# Changing a nanobody against a PadR family transcriptional regulator

The target was a PadR family transcriptional regulator: MDLENAKAQMRKGVLEMCVLAVIAEGETYPPEIMKKLEWTNLIVKEGTLYPLLIRLKNDGLVDYIWREGEKGPPRKYFTVSEQGRQFLSELTESWDQLVHSVNQTIKNGTGPTESDNKRKRKTDTPPKPLNIEPLPPEA

The starting nanobody, numbered sequentially rather than by an antibody scheme: EVQLVESGGGLVQPGRSLTLSCAASGSIKDYDIDGWYRQAPGKQRELVAAIQDDDTFYADSVKGRFTISRDNAKNSIYLQMNSLRPEDTALYYCARRGWGSDELAYWGQGTQVTVSS

This is the structural model for those sequences.
């Protein structure tokens, strides 16, 4: 798996939560959803967003109504359902726990925080599993 | 760029049926939103029906009598008008709007429907 594919898989895992969060802020429509996500550097294409919104609707997490616009065919305006609001709340809590777990794992898996030029020490013994020096506890 | 051309209008007696067609050209996506509008003399243009994919909307005045449909293979939008009434007399326009864009909709030139004895 190359780096760009790995990044894409990571983004895919959170896009649904982000879309639901945008809808939970208030009634909205697809161009506005795309613009808000773009503002946070989550670029989403129409071909990705359309089936995602259909899935959210079918899962009962959002609802929509047709609204007549001033200049052309009407649009679907989305709102979060009560089930969707509860689902988002639980996802947000799970996300916070996941971020904490991932950050702890990455911190424990990194080498010493000291300079590399201070790491060298002579040993005569075969390599042992290194006991990685603790990183300061922080976010 | 999309160009829309309506056809199928004409003079019909009350109670009869007509099918309007709208031929679309240019870049078209399945999830774009299509609509039929009408404007009677001296009145504002009003939405008649809209379609996105398989989902439809109808104005109350035409619900149960008119059916909008789309044939993506032919890039065409249709309005089946049944049980026509004199108050359905108007210039009928088709329109298309991109789903993910706030850009202006594309409009056809219109086709006249006249319902009279």
């Amino acid at each position: 798996m190359d780096l760009e594919n790995a990044k894409a898989q990571m983004r895919k895992g959170v896009l649904e939560m982000c879309v639901l969060a945008v809808i939970a802020e208030g009634e909205t429509y697809p161009p506005e959803i795309m613009k808000k996500l773009e503002w946070t550097n989550l670029i989403v294409k129409e071909g990705t967003l359309y089936p995602l919104l259909i899935r959210l609707k079918n899962d009962g997490l959002v609802d929509y109504i047709w609204r007549e616009g001033e200049k052309g065919p009407p649009r679907k305006y989305f709102t979060v359902s009560e089930q969707g609001r509860q689902f988002l709340s639980e996802l947000t809590e799970s996300w916070d726990q996941l971020v904490h777990s991932v950050n702890q794992t990455i911190k424990n898996g990194t080498g010493p925080t000291e300079s590399d030029n201070k790491r060298k020490r002579k040993t005569d013994t075969p390599p042992k599993p290194l006991n990685i020096e603790p990183l300061p506890p922080e976010a | 760029e999309v160009q829309l051309v309506e056809s199928g209008g004409g003079l019909v007696q009350p109670g009869r049926s007509l099918t309007l067609s709208c031929a679309a050209s240019g870049s078209i996506k399945d999830y774009d939103i299509d609509g039929w509008y009408r404007q009677a003399p001296g009145k504002q243009r009003e939405l008649v029906a809209a379609i996105q994919d398989d989902d439809t909307f109808y104005a109350d005045s035409v619900k149960g009598r008119f059916t909008i449909s789309r044939d993506n293979a032919k890039n065409s939008i249709y309005l089946q008008m049944n049980s026509l009434r004199p108050e359905d007399t108007a210039l009928y326009y088709c329109a298309r709007r991109g789903w993910g864009s706030d850009e202006l909709a594309y409009w056809g030139q219109g086709t006249q429907v006249t319902v009279s004895s």

Every structure and every effect on binding described here came from computation, not from experiment.

## 1. Trp99→Phe and Glu103→Asp

The predicted result of Trp99→Phe with Glu103→Asp, both in the binder's CDR3 loop, was an improvement, and this mutant replaced the starting design as the parent sequence. Like the tryptophan, Phe99 lay against target Pro30, Glu46, Leu49, Tyr50 and Leu53, its backbone hydrogen-bonded to Arg75. Neither residue at 103 made steady contact. Elsewhere, binder Asp53 settled against target Tyr50, while binder Lys29 lost its salt bridge to target Glu46. The smaller ring may have fitted this largely hydrophobic patch better, though it was not tested alone.

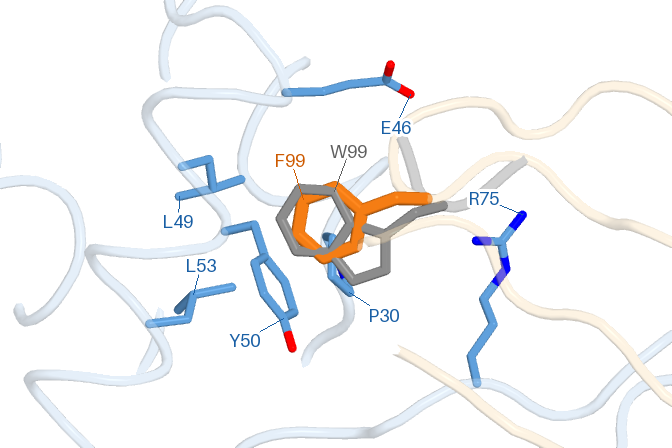
Trp99→Phe, with the old side chain gray, the new one orange, and target Pro30, Glu46, Leu49, Tyr50, Leu53 and Arg75 blue. Throughout, dashed lines are the polar contacts of just the one model drawn; a bond that most other predictions lack is treated as absent in the text.

## 2. Gly98→Asp and Leu104→Tyr

Placed in CDR3, Gly98→Asp and Leu104→Tyr seemed inconsequential for predicted binding, and the parent sequence stayed. Position 98 still bonded to target Arg75 through its backbone, which requires no particular side chain. Tyr104 rested on target Lys71 as leucine had.

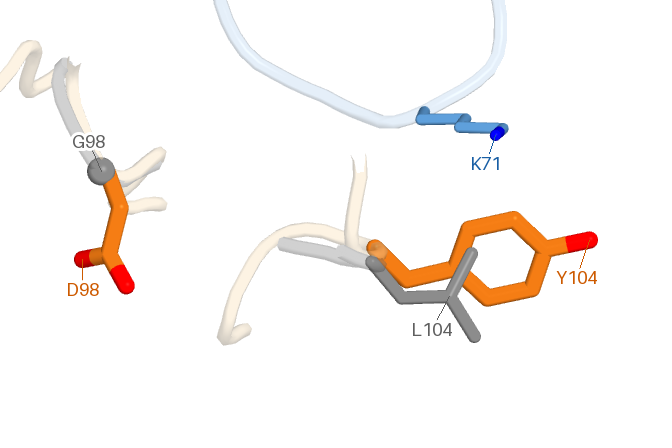
Gly98→Asp and Leu104→Tyr with target Lys71.

## 3. Arg96→Phe and Phe99→Tyr

Computation placed the CDR3 pair Arg96→Phe and Phe99→Tyr below the parent sequence. Position 96 only grazed target Pro73 in either form. Tyr99 lost contact with target Leu53, and the binder's backbone bonds to target Arg75 disappeared at 98 and 99, although another formed at 102. The added hydroxyl may have been awkward to accommodate on a mostly nonpolar surface.

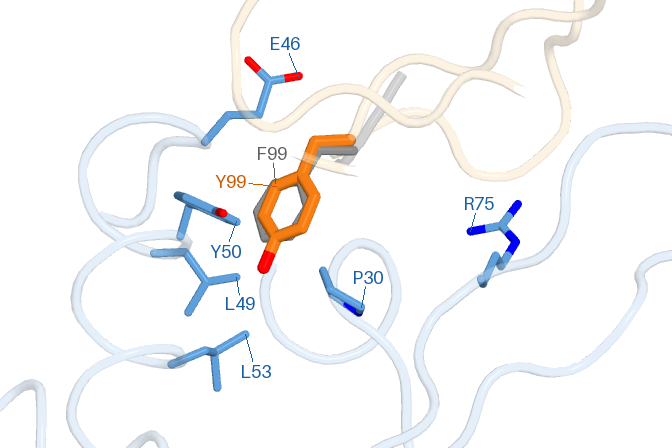
Phe99→Tyr among target Pro30, Glu46, Leu49, Tyr50, Leu53 and Arg75.

## 4. Gly35→Phe, Asp55→Arg, Phe99→Ile and Leu104→Asp

The mutant carrying Gly35→Phe, Asp55→Arg, Phe99→Ile and Leu104→Asp was predicted to be a far weaker binder than the parent sequence. It could not be placed reliably on the target, leaving its contacts unknown. In the parent, CDR2 Asp55 had hydrogen-bonded to target Tyr64 and paired with Lys76, which arginine could repel. Losing the ring at 99, crowding position 35 or charging 104 might also have contributed.

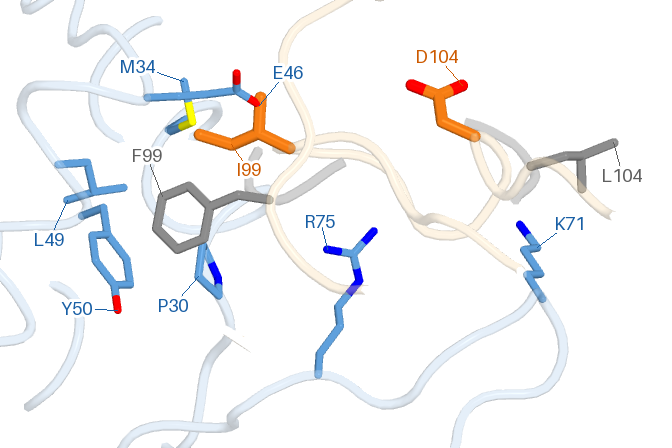
Phe99→Ile and Leu104→Asp, overlaid on the parent's pose, with target Pro30, Glu46, Tyr50 and Lys71.

## 5. Ile33→Val, Asp34→Tyr and Ala50→Trp

Together, Ile33→Val and Asp34→Tyr in CDR1 and Ala50→Trp in CDR2 amounted to a predicted improvement and entered the parent sequence. Ala50 had touched only target Pro74, whereas Trp50 also reached Trp66. Val33 met target Trp66 and Pro74 as well as Pro73. Tyr34 made no lasting contact, and binder Leu47 lost its hold on the target. Aromatic rings pack well against proline and tryptophan, so fuller coverage of this patch was a plausible explanation.

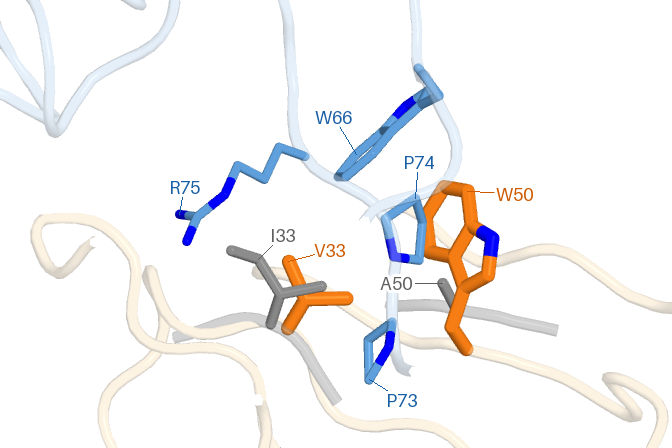
Ile33→Val and Ala50→Trp beside target Trp66, Pro73, Pro74 and Arg75.

## 6. Val33→Ile and Leu104→Tyr

In the new parent sequence, Val33→Ile with Leu104→Tyr appeared unfavorable to modelled binding. Ile33 traded target Pro74 for Arg75, and binder Asp102 stopped packing against target Tyr29. Position 104 had no stable contact before or after, and its tyrosine had been tolerated in mutant 2. That suggested, without proving, that the smaller valine fitted better once binder Trp50 was present.

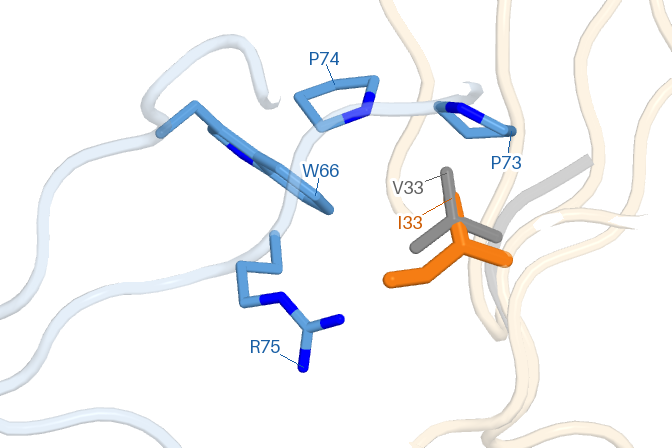
Val33→Ile beside target Trp66, Pro73, Pro74 and Arg75.

## 7. Gln52→Asp, Arg96→Val, Arg97→Lys and Gly100→Leu

Modelling put Gln52→Asp in CDR2, combined with Arg96→Val, Arg97→Lys and Gly100→Leu in CDR3, far below the parent sequence. Asp52 gained a salt bridge to target Lys76, but Lys97 lost arginine's hydrogen bond to the target Pro73 backbone. Leu100 pressed on target Pro30, Met34 and Glu46 without glycine's backbone bond to Glu46. The binder shifted, and its Tyr31 left target Glu46 and Tyr50. The new contacts apparently did not repay that disruption.

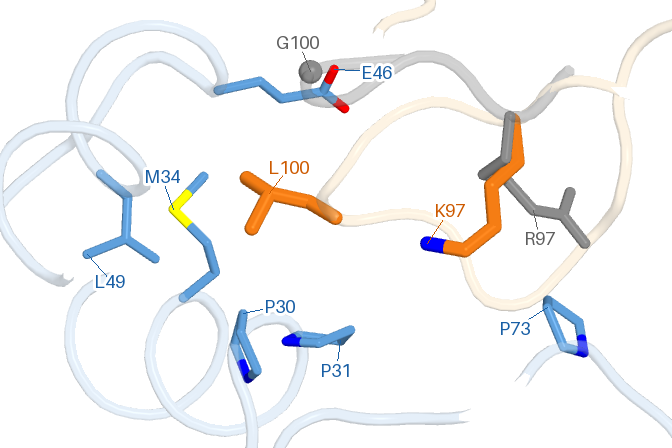
Arg97→Lys and Gly100→Leu near target Pro30, Met34, Glu46 and Pro73, with the parent overlaid on the new pose.

## 8. Gly35→Tyr and Asp102→Glu

With Gly35→Tyr in CDR1 and Asp102→Glu in CDR3, the nanobody was a weaker predicted binder than the parent sequence. Tyr35 bonded to the target Pro74 backbone, but binder Val33 lost target Pro73 and Pro74, and framework Tyr37 lost its bond to target Gly72. Glu102 kept target Tyr29 while switching its salt bridge from Lys35 to Arg75. The bulky tyrosine may have displaced its neighbors, although the longer acid could also have mattered.

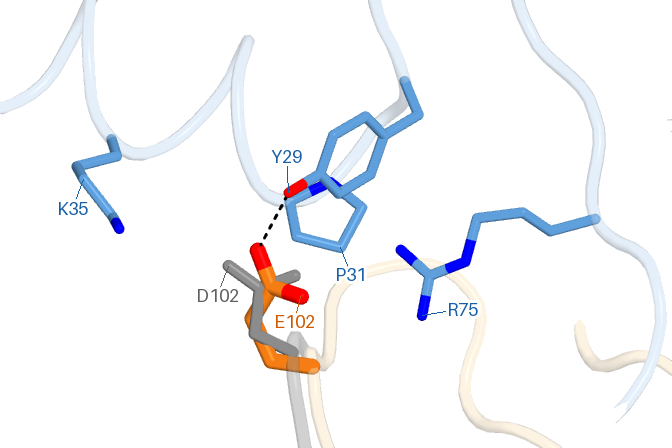
Asp102→Glu with target Tyr29, Pro31, Lys35 and Arg75.

## 9. Trp50→Leu and Arg96→Leu

The computed verdict on Trp50→Leu with Arg96→Leu was a large setback. Leu50 still touched target Trp66 and Pro74, and position 96 lost only a glancing contact with Pro73. Binder Val33 and Tyr37, however, stopped packing against target Pro74 and Gly72, respectively. Leucine perhaps could not replace a broad, flat ring, but the contacts did not fully explain so large a drop.

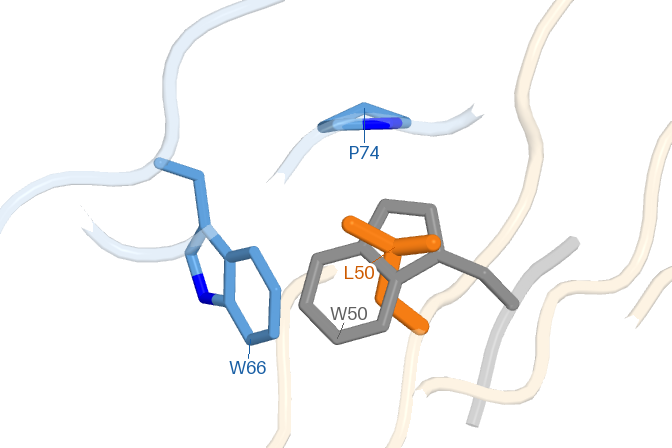
Trp50→Leu against target Trp66 and Pro74.

## 10. Trp50→Tyr, Ala95→Leu and Asp102→Ile

Introducing Trp50→Tyr, Ala95→Leu and Asp102→Ile seemed strongly unfavorable to predicted binding. Binder positions 50 and 95 kept their partners. Ile102, however, gave up aspartate's hydrogen bond to target Tyr29 and salt bridge to Lys35, making only a backbone bond to Arg75. A hydrocarbon side chain cannot serve those polar groups, which probably accounted for part of the loss.

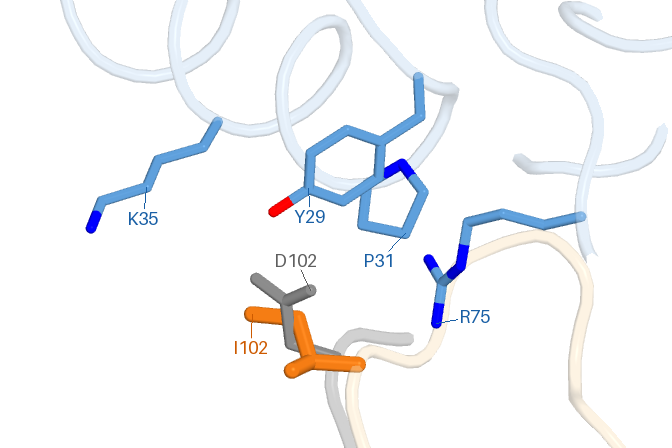
Asp102→Ile with target Tyr29, Pro31, Lys35 and Arg75.

## 11. Arg97→His and Gly100→Ala

The calculation ranked Arg97→His with Gly100→Ala far below the parent sequence. His97 bonded to target Arg75 instead of the Pro73 backbone. Ala100 kept the backbone bond to target Glu46 and added contact with Pro30 and Met34. Meanwhile, binder Val33 and Tyr37 lost interactions with the target's Gly72–Pro74 loop, suggesting that holding this loop mattered more than the added packing.

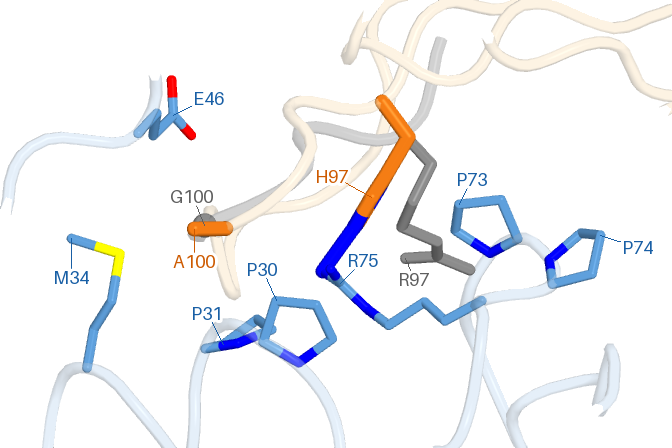
Arg97→His and Gly100→Ala with target Pro30, Met34, Glu46, Pro73 and Arg75.

## 12. Ala95→His, Arg97→Lys and Gly100→Thr

The Ala95→His, Arg97→Lys and Gly100→Thr mutant was expected to bind far more weakly than the parent sequence. His95 stayed on target Pro73, and this time Lys97 preserved arginine's contacts. Thr100 touched target Met34 and hydrogen-bonded to Glu46 in place of glycine's backbone, while binder Phe99 lost Glu46. Crowding at 100 was one possibility; keeping the bond to target Pro73 was evidently not enough.

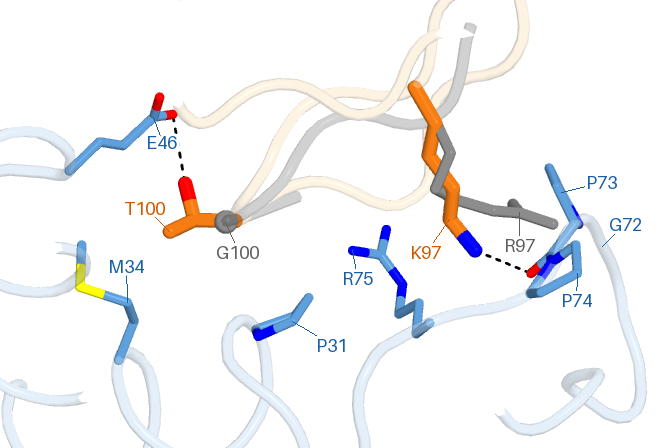
Arg97→Lys and Gly100→Thr with target Met34, Glu46, Pro73 and Arg75.

## 13. Arg97→Phe and Gly100→Met

For Arg97→Phe with Gly100→Met, the prediction was a major setback. Phe97 lay against target Pro73, but its ring had no donor for the hydrogen bond, and it no longer reached Arg75. Met100 touched target Glu46 without the backbone bond. Binder Val33 and Tyr37 again loosened their grip on the target loop. Nonpolar bulk seemed a poor substitute for these hydrogen bonds.

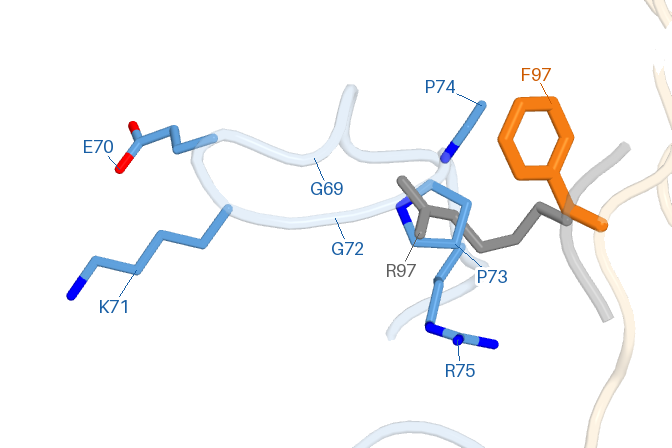
Arg97→Phe beside the target stretch from Gly69 to Arg75.

## 14. Asp53→Arg, Arg97→Ala and Asp102→Tyr

Added to the parent sequence, Asp53→Arg, Arg97→Ala and Asp102→Tyr looked highly unfavorable to computed binding. Each removed polar interactions: Arg53 in CDR2 lost the hydrogen bond to target Tyr50, Ala97 the bond to target Pro73, and Tyr102 the links to target Tyr29 and Lys35. Only packing remained at these positions, and their shares of the damage could not be separated.

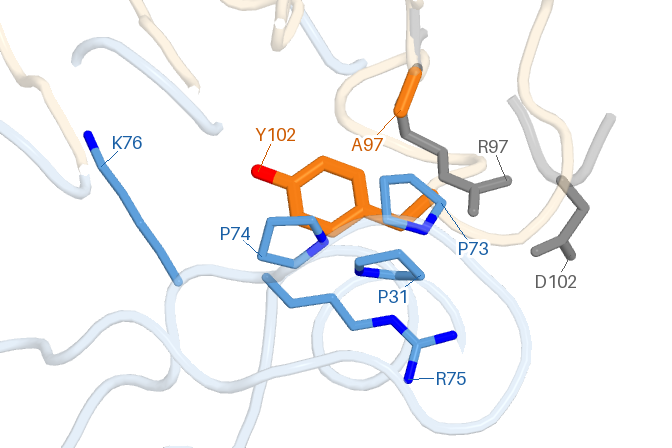
Asp102→Tyr and Arg97→Ala near target Pro31, Pro73 and Arg75, with the parent overlaid on the new pose.

## 15. Trp50→Ala, Gly100→Ser and Ser101→Asp

Modelled against the target, Trp50→Ala, Gly100→Ser and Ser101→Asp came out below the parent sequence. Ala50 kept target Pro74 but could not reach Trp66. Ser100 touched target Met34 and replaced glycine's backbone bond to Glu46 with its own hydrogen bond, while Asp101 retained the backbone bond to target Arg75. The contacts thus pointed more toward 50 and 100 than 101.

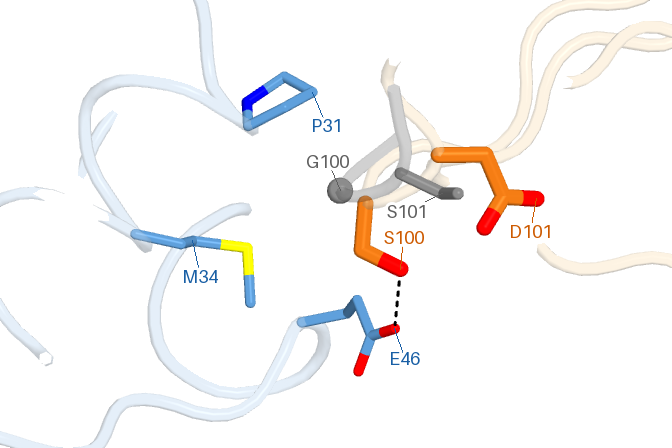
Gly100→Ser and Ser101→Asp near target Pro31, Met34 and Glu46.

## 16. Trp50→Val and Phe99→Trp

The mutant with Trp50→Val and Phe99→Trp was a much weaker predicted binder than the parent sequence. Val50 still met target Trp66 and Pro74, and Trp99 reached target Leu53, which Phe99 no longer touched in this parent. As in mutant 9, binder Val33 and Tyr37 lost packing on the target loop. The result agreed with mutants 1 and 5, which suggested that the larger ring belonged at 50 rather than 99.

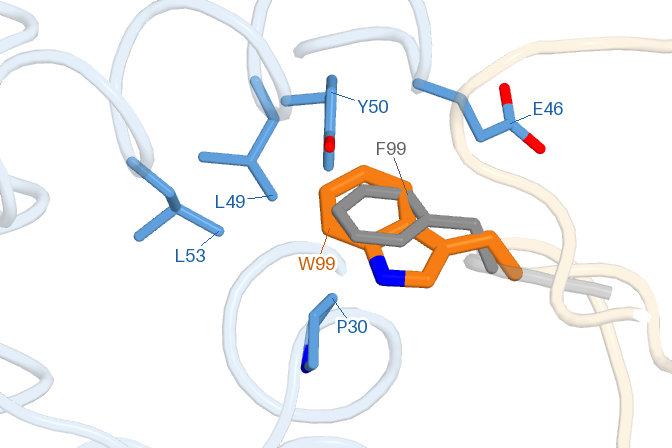
Phe99→Trp among target Pro30, Glu46, Leu49, Tyr50 and Leu53.

## 17. Ile28→Leu, Lys29→Pro, Phe57→Asn and Gly98→Asp

In sum, Ile28→Leu, Lys29→Pro, Phe57→Asn and Gly98→Asp gave a predicted improvement, and this mutant became the parent sequence. CDR1 positions 28 and 29 remained without steady contact, while CDR2 Asn57 gained target Trp66. Asp98 kept the backbone bond to target Arg75 but sat near the like-charged Glu46. Binder Asp32 ceased to crowd that same glutamate, and binder Gly100 lost its bond to it. These mixed contacts did not explain the gain; proline may have helped by stiffening CDR1.

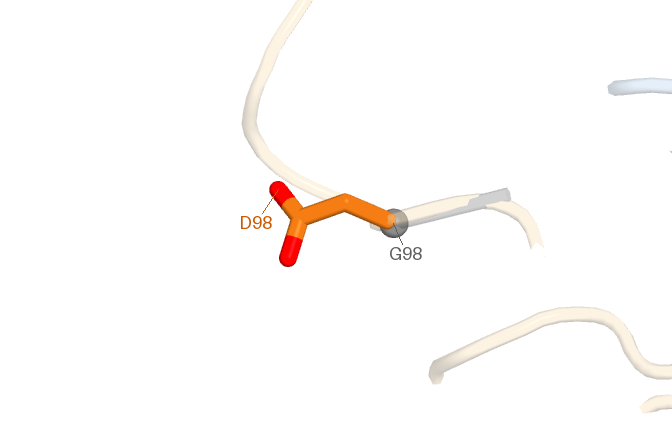
Gly98→Asp, with no target residue near enough to draw.

## 18. Gln52→Met and Phe99→His

Finally, Gln52→Met with Phe99→His appeared severely unfavorable to predicted binding, and no dependable pose emerged. In the parent sequence, Gln52 had touched target Tyr50 and Trp66 and hydrogen-bonded to Lys76, a bond methionine would hardly reproduce. Histidine offered a more polar ring to the patch around target Pro30 and Leu49. Either change could have been responsible.

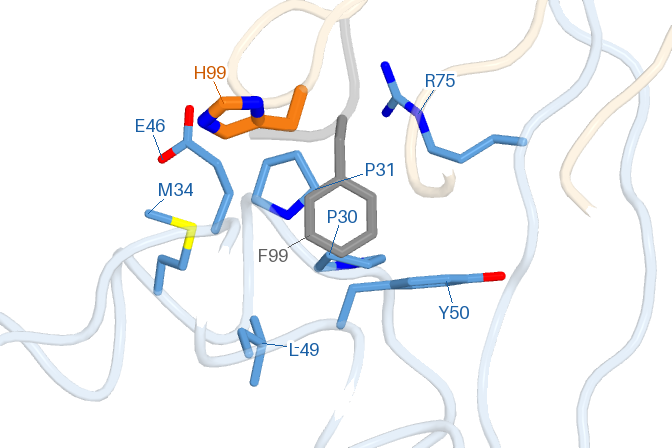
Phe99→His with target Pro30, Glu46, Leu49 and Tyr50.

## What this target wants from a binder

The best design was mutant 17, predicted to be far better than the start. It carried Ile28→Leu, Lys29→Pro, Ile33→Val, Asp34→Tyr, Ala50→Trp, Phe57→Asn, Gly98→Asp, Trp99→Phe and Glu103→Asp.

Its sequence was: EVQLVESGGGLVQPGRSLTLSCAASGSLPDYDVYGWYRQAPGKQRELVAWIQDDDTNYADSVKGRFTISRDNAKNSIYLQMNSLRPEDTALYYCARRDFGSDDLAYWGQGTQVTVSS

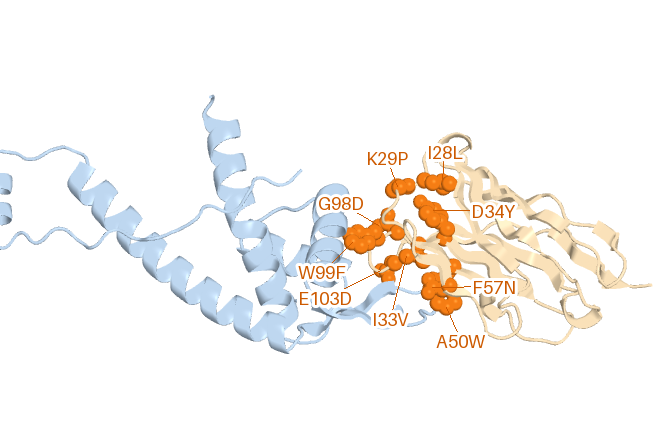
The final complex, with the target pale blue, the binder pale orange and side chains differing from the start as orange spheres.

Because changes always came in groups, each positional preference remained an inference. The predictions favored Phe99 against target Pro30, Glu46, Leu49 and Tyr50, and tryptophan at 50 with a compact valine at 33 over target Trp66, Pro73 and Pro74. Binder Arg97 and Tyr37 supplied hydrogen bonds to the backbone of the target's Gly72–Pro74 loop.

Around that packing, the predictions favored matched polar groups: Gln52 and Asp55 for target Lys76, Asp53 for target Tyr50, and Asp102 for target Tyr29 and Lys35. They disfavored mutants that removed those pairings, replaced Trp50, Arg97 or Phe99, or enlarged the binder's Gly35, Ala95 or Gly100, even when the larger side chain made new contacts.